# Minibinder substitutions against a Bacillota PTS EIIA type-2 domain

Target, a PTS EIIA type-2 domain-containing protein from Bacillota (possibly a single domain of it): MIDERLIILDSSLSSKSEVLHYLAEQTKGVGYLGNVERYLMTVNEREKEFSTAIGHSVSIPHGKSQEVLQPFICFIRTLQKIPWDQIENEVDLIFLLGIPEKQKGTLHLKILAEISKKLLDESFREQLAVGNKETILKQLYQIENNVINH

Starting binder, 64 residues: SAEELREIARKVAEQYERESGDDPEEAAALEEDFDSIVDAAIRNGNDDPEFVARVLKILLRAAR

Co-folded model of the target and the binder:
């Protein structure tokens, strides 16, 4: 579910659409995602229900889709704040999560819960904001381990 | 306040159980995840109840 190619630091991308498309194309490139456009349709429909901007400049867009070939976590840090929703929440720390449509049980809940618990920690948010790829990758592997071992 | 956060989580979990009805295993897992998130917020001294509420709401929607 974790791959260093899915961690993008200090990106000059400046819109929600650019960020989501870029992350989905990277995920396809590593073999975790099929059709980018179908997957992003699901993600965008979910975002329209209510925004995944959760505060502290963080968003967690996600989608359960037949196009997701295995669970994945992407992360991007942008140089500029990105308008994320209609109430003008802005973000620069963005996760993109994918869950296979046929995934049984509560794996998607566990992934969201484990990421959310880390995000409550100010130290973790600071590592996302200024840390290097090695540091962030280590944190994401810890999240994966917690998901798998519970 | 820790008491406020636990009350919010309890209310959201009760609402989920009333609405979902179809999968008691998923409801139990969601309640456990809610408790874990509230415990983490308290442990980190997090005083942003809106953040916690948004996270819990996201989990509730994902459980549907």
């Amino acid at each position: 579910m974790i791959d260093e190619r899915l961690i993008i630091l200090d990106s000059s991308l400046s819109s929600k659409s650019e960020v989501l498309h870029y992350l989905a194309e990277q995920t396809k490139g590593v073999g975790y995602l099929g059709n980018v456009e179908r997957y992003l349709m699901t993600v965008n429909e979910r975002e329209k229900e209510f925004s995944t901007a959760i505060g502290h400049s963080v968003s967690i867009p996600h989608g359960k889709s037949q196009e997701v070939l295995q669970p994945f976590i992407c992360f991007i840090r942008t140089l500029q704040k990105i308008p994320w929703d209609q109430i003008e929440n802005e973000v620069d720390l963005i996760f993109l999560l994918g869950i296979p449509e046929k995934q049984k049980g509560t794996l998607h809940l566990k992934i969201l819960a484990e990421i959310s618990k880390k995000l409550l920690d100010e130290s973790f948010r600071e590592q996302l904001a200024v840390g290097n790829k090695e540091t962030i990758l280590k944190q994401l592997y810890q999240i994966e381990n917690n998901v798998i071992n519970h | 306040s820790a008491e406020e956060l636990r009350e919010i989580a309890r209310k959201v979990a009760e609402q989920y159980e009333r609405e979902s009805g179809d999968d008691p295993e998923e409801a139990a897992a969601l309640e456990e995840d809610f408790d874990s998130i509230v415990d983490a917020a308290i442990r980190n001294g997090n005083d942003d109840p809106e953040f916690v509420a948004r996270v819990l709401k996201i989990l509730l929607r994902a459980a549907r």

The binder's second and third helices lay against a target helix bearing Thr106, Leu109, Leu112, Ala113, Ser116, Lys117 and Leu120, and against the adjacent target loop from Phe50 to His56. All structures here, and every gain, loss or tie, were computed rather than measured. Each candidate was built on and compared with the reference, the best design up to that point.

## Phe51 to Leu, Val52 to Trp and Arg54 to Gly

This candidate merited a look because it was predicted to impair binding. On the binder's third helix, Leu51 kept Phe's contacts with target Ile54, His56 and Leu120 but lost Gly55 and Leu119. Trp52 reached target Leu120, while Gly54 gave up a hydrogen bond to the target's Ala53 backbone. Glycine also tends to destabilize helices, though no single cause was isolated.

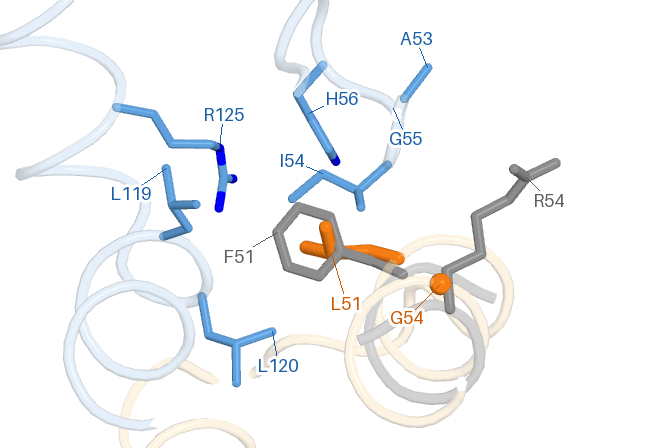
Phe51 to Leu and Arg54 to Gly near target Ala53, Ile54, His56 and Leu120, with old side chains gray, new ones orange and target residues blue. Dashes in these pictures mark polar contacts in a single prediction; the description keeps to bonds found in a majority of the models.

## Lys57 to Arg and Ile58 to Thr

If tested, this pair would be expected to finish level with the reference. Arg57 lay against target Phe50, as Lys had. Ile58 had touched target Phe50, Thr52, Ile60 and Leu112, whereas the smaller Thr kept only Ile60. The contacts did not explain why that loss cost nothing overall.

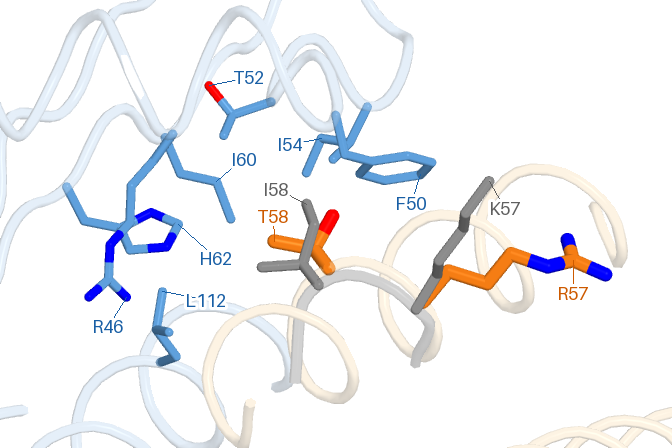
Lys57 to Arg and Ile58 to Thr beside target Phe50, Thr52, Ile60 and Leu112.

## Asp33 to Tyr, Arg61 to Glu and Ala62 to Asn

After these substitutions, predicted affinity was about the same. Tyr33, on the second helix, extended Asp's contact with target Ala113 to Leu109 and Lys110, and Asn62 added a hydrogen bond to target His62. Glu61 removed both a like-charge pairing with target Arg46 and a salt bridge to target Glu49, so gains and losses may have cancelled.

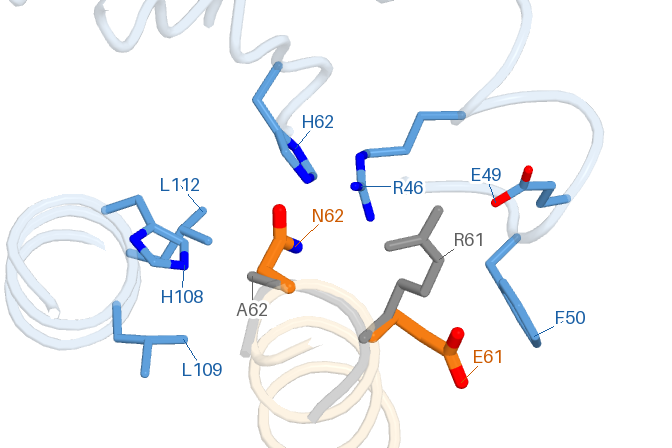
Arg61 to Glu and Ala62 to Asn near target Arg46, Glu49, His62 and His108.

## Phe51 to Leu and Val55 to Leu

This pair drew attention because it improved predicted binding. Val55 had rested on target Ser116, and the longer Leu also reached Ile54 and Leu120, bridging nonpolar side chains of the target's loop and helix. Leu51 again covered less than Phe, so position 55 was a plausible, though unisolated, source of the gain. Both substitutions were carried forward.

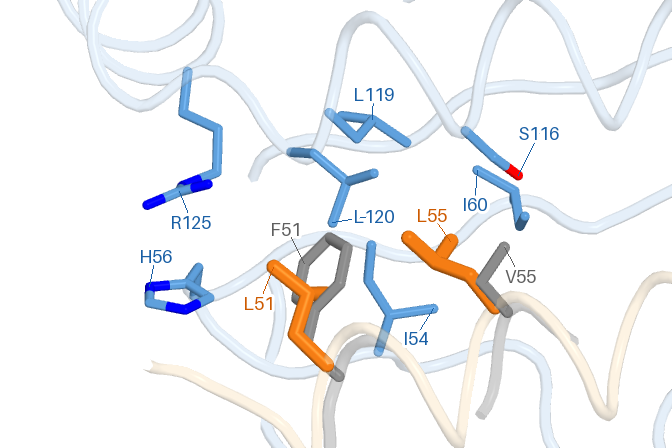
Phe51 to Leu and Val55 to Leu among target Ile54, His56, Ser116 and Leu120.

## Glu26 to Val

In a test, this candidate would be expected to come out ahead of the reference. Both side chains only grazed target Thr106 and Leu109, although binder Leu59 regained a contact with target Ala113. Removing a charge beside a leucine may have helped, but the contacts offered little explanation. Val26 was kept.

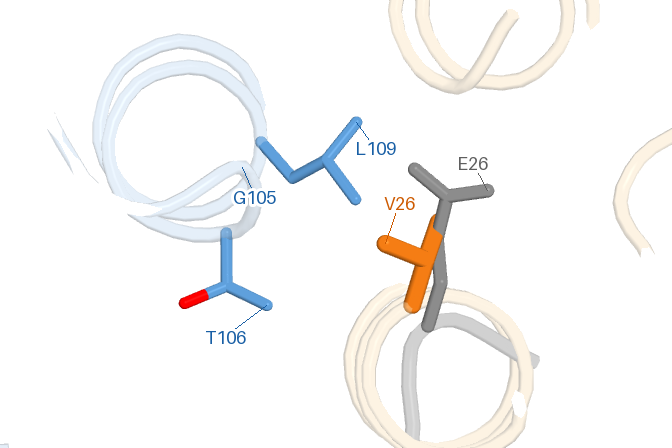
Glu26 to Val beside target Gly105, Thr106 and Leu109.

## Asp33 to Ala

With Ala33, modelled affinity was essentially unchanged. Asp had sat against target Ala113, which Ala hardly reached. Nearby, binder Leu30 gained target Leu109 and binder Ser36 lost its hydrogen bond to target Lys117. The acidic group appeared dispensable, and the reference stayed as it was.

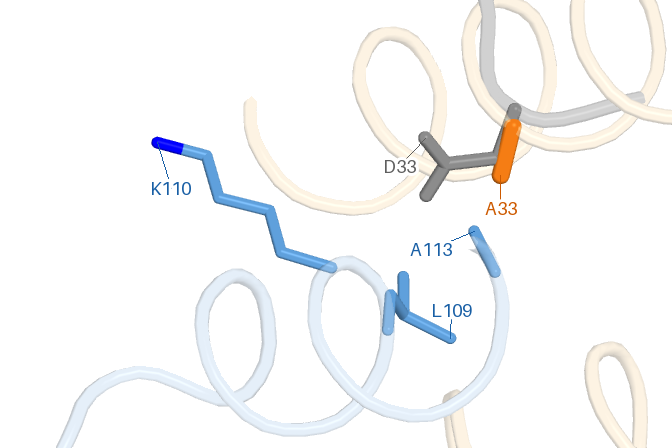
Asp33 to Ala near target Leu109, Lys110 and Ala113.

## Val26 to Phe and Asp48 to Leu

This candidate was of interest because it was predicted to impair binding severely. Phe26 made firmer contact with target Thr106, but binder Ala29 lost its own. In the loop before the third helix, Leu48 could not replace Asp's hydrogen bond to target His56 and only brushed target Leu120 and Arg125. Either the added bulk or the lost bond could have been responsible.

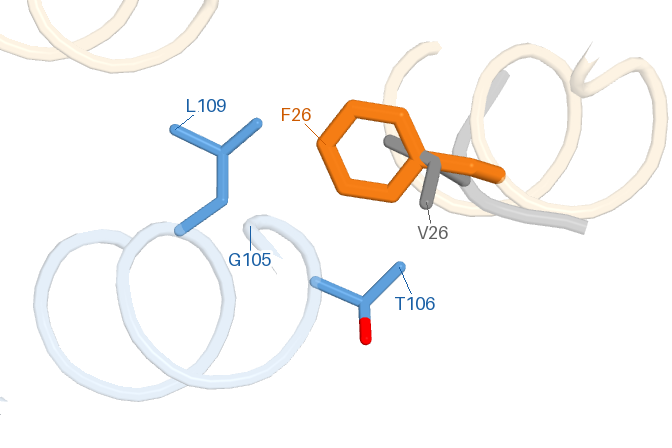
Val26 to Phe near target Thr106 and Leu109, with the old binder laid onto the new pose.

## Asp33 to Asn, Arg54 to Tyr and Arg61 to Glu

If tested, these three would be expected to tie with the reference. Asn33 kept the contact with target Ala113. Tyr54 lay on target Phe50 and Ile54 and bonded to the backbone of target Ser51 rather than Ala53, apparently filling Arg's role. Glu61 sat close to the like charge of target Glu49, suggesting that either charge here faced some repulsion.

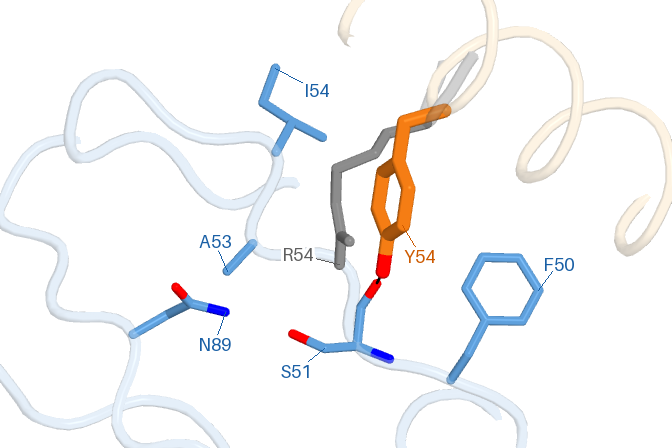
Arg54 to Tyr beside target Phe50, Ser51, Ala53 and Ile54.

## Ile37 to Tyr and Leu59 to Thr

After this pair, predicted affinity was much lower. Ile37 had sat on target Ala113 and Ser116, whereas Tyr left Ala113 and spread over Ser116, Lys117 and Leu120. Thr59 largely lost Leu's hold on target Leu112 and Ala113. Together they probably spoiled the close nonpolar fit along the target helix.

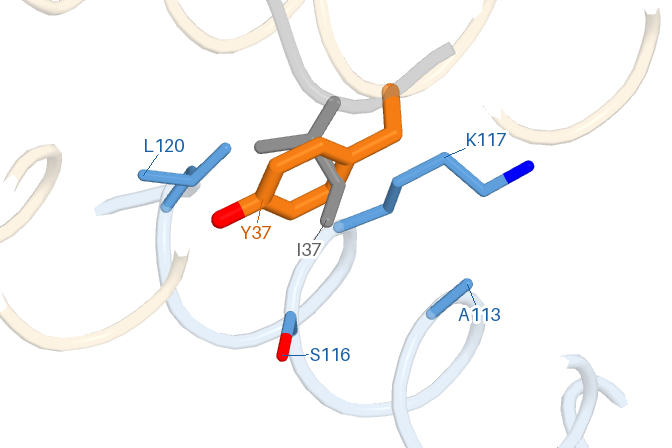
Ile37 to Tyr against target Ala113, Ser116, Lys117 and Leu120.

## Glu32 to Arg, Ile37 to Val and Asp47 to Thr

This candidate merited a look because it improved modelled binding. Position 32 had no stable target contact either way, and Val37 kept Ile's contacts with target Ala113 and Ser116. Unlike Asp, Thr47 rested on target Leu120, while binder Asn44 gained a hydrogen bond to that residue's backbone and binder Asp48 packed against target His56. A better-seated binder loop may explain the gain, but the substitutions were not separated. All three were carried forward.

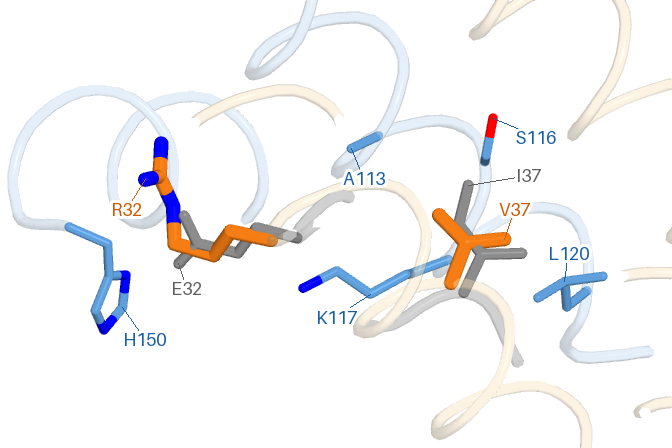
Ile37 to Val and Glu32 to Arg, with target Ala113, Ser116, Lys117 and Leu120.

## Leu51 to Glu

In a test, Glu51 would be expected to fall behind the reference. It kept target Leu120 and formed a hydrogen bond to target His56, but lost Leu's contact with target Ile54. Binder Asp48 lost its own bond to that histidine. The new bond thus seemed to displace an old one while putting a charge in a largely nonpolar spot.

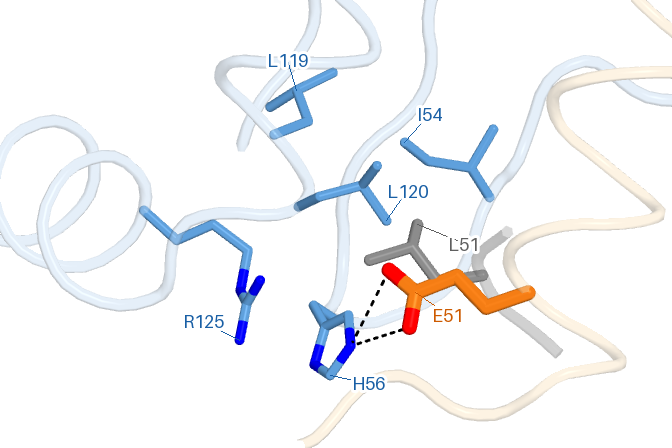
Leu51 to Glu among target Ile54, His56 and Leu120.

## Val37 to Phe, Ala41 to Val and Val52 to Ala

With these substitutions, computed affinity was far lower. Like Tyr before it, Phe37 left target Ala113 and reached Lys117 and Leu120. Val41 still touched target Leu120, and position 52 still only skimmed it. Binder Glu25 lost a salt bridge to target Lys104, and binder Ala29 and Asp33 lost contacts too, suggesting that added bulk had levered the second helix away.

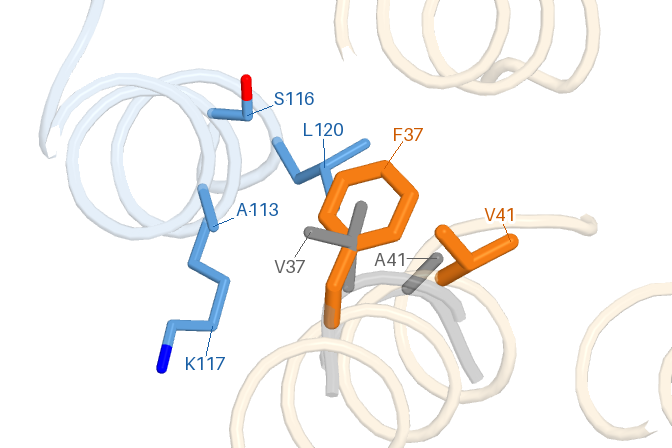
Val37 to Phe and Ala41 to Val against target Ala113, Ser116, Lys117 and Leu120.

## Ser1 to His and Leu60 to Met

This pair drew attention because it left predicted binding about where it was. Neither the N-terminal residue nor position 60, on the third helix, held a lasting target contact before or after, which fitted the neutral result.

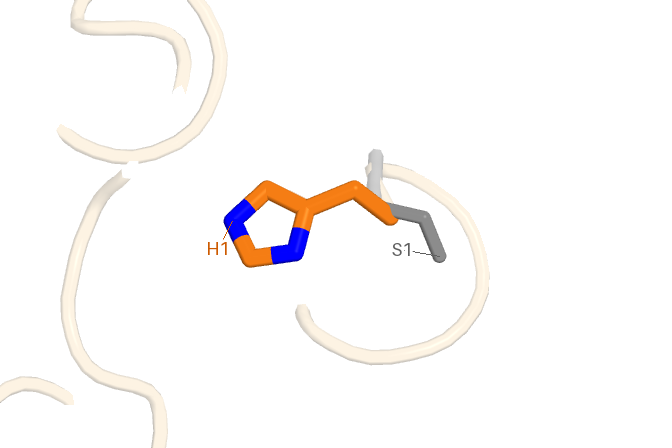
Ser1 to His, with no target residue close enough to draw.

## Glu50 to Arg

If tested, Arg50 would be expected to match the reference. Although next to binder Leu51, neither Glu nor Arg engaged the target consistently, so the charge reversal apparently had little to act on.

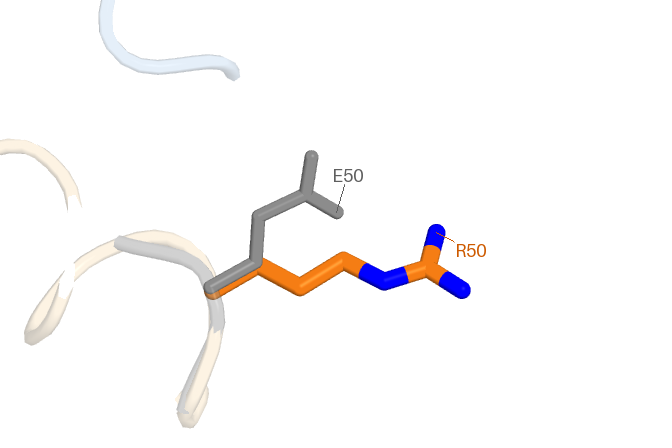
Glu50 to Arg, with no target residue within drawing range.

## Ala29 to Val and Asn44 to Met

After this pair, modelled affinity dropped sharply. Val29 added target Leu109 to Ala's contact with target Thr106. At the end of the second helix, Met44 lay on target Leu120 and Asp121 but could not make Asn's hydrogen bond to the Leu120 backbone. Extra packing may have been a poor trade for that bond, though crowding by Val29 remained possible.

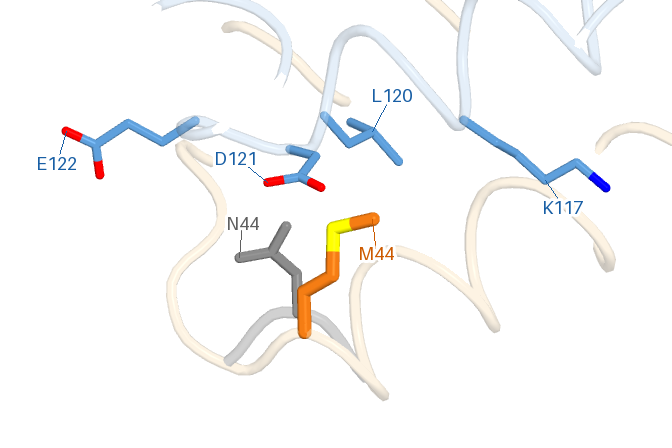
Asn44 to Met near target Lys117, Leu120 and Asp121.

## Asn44 to Pro and Ile58 to Thr

This candidate was of interest because it was predicted to weaken binding greatly. Pro44 lost the bond to target Leu120, and binder Thr47 left that residue too. Thr58 gave up Ile's snug contacts with target Phe50, Thr52 and Ile60. Since Thr58 had been tolerated in an earlier pair, helix-breaking proline was the likelier cause.

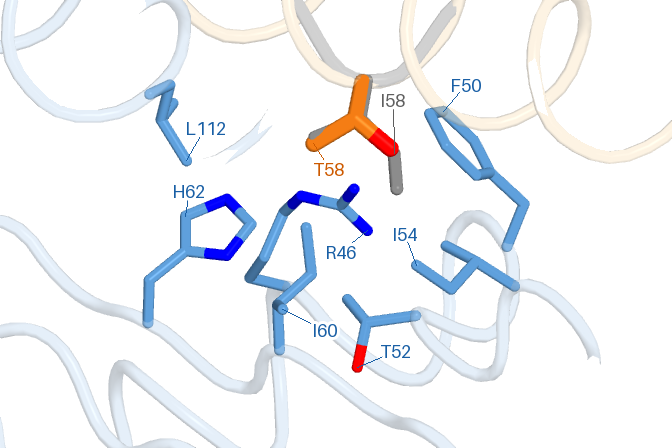
Ile58 to Thr among target Phe50, Thr52, Ile60 and Leu112.

## Leu55 to Gln and Ala62 to Val

In a test, this pair would be expected to trail the reference by a wide margin. Gln55 kept target Ile54 and bonded to the target's Ser116 backbone, but lost Leu120. Val62 pressed on target His62, Ile99, Leu109 and Leu112, where Ala had made only light contact. Binder Asp48 also lost its bond to target His56. A polar group at the center, crowding at the helix end, or both may have unsettled the interface.

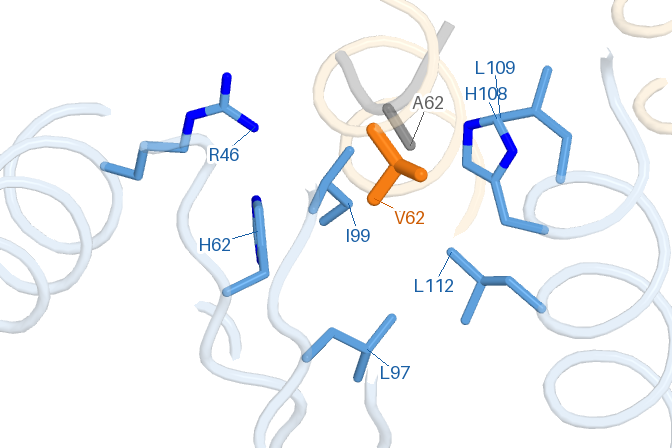
Ala62 to Val near target His62, Ile99, Leu109 and Leu112, with the old binder laid onto the new pose.

## Resulting design

The best design carried Glu26 to Val, Glu32 to Arg, Ile37 to Val, Asp47 to Thr, Phe51 to Leu and Val55 to Leu. It was predicted to bind far better than the starting binder, with a confidently modelled interface.

Final sequence: SAEELREIARKVAEQYERESGDDPEVAAALERDFDSVVDAAIRNGNTDPELVARLLKILLRAAR

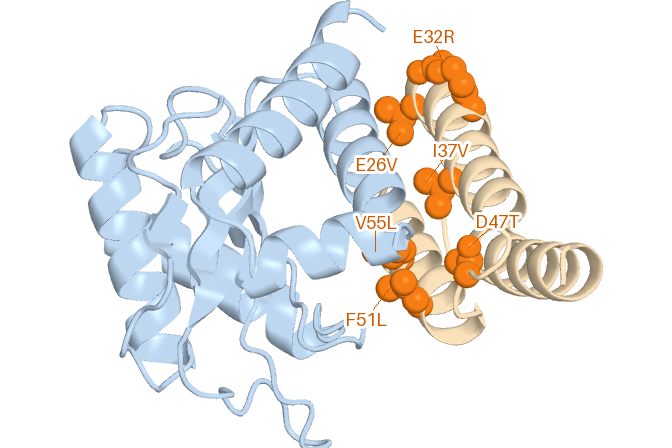
The final complex, with the target pale blue, the binder pale orange and side chains differing from the start as orange spheres.

## What the target wanted

The predictions favored a compact aliphatic core. Binder Leu51 and Leu55 bridged target Ile54 and Leu120, while binder Val37 and Leu59 covered the target helix around Ala113. Binder Ala41 and Thr47 added contact with target Leu120, and Val was preferred to Glu at binder position 26.

Specific hydrogen bonds bordered that core: binder Asn44 to the target's Leu120 backbone, Asp48 to target His56, and Arg54 to the target loop backbone. Every candidate replacing Asn44 or Asp48 fared far worse, although each carried a second substitution. Binder positions 1, 33, 50, 57, 60 and 61 tolerated the changes tried.

The clearest thing to avoid was Glu at binder position 51. Evidence from combined substitutions also argued against aromatics at 37, polar residues at 55 or 59, glycine at 54, and possibly branched side chains in place of the alanines at 29, 41 and 62. Throughout, the predictions favored fitting the surface and preserving existing hydrogen bonds over simply adding contacts.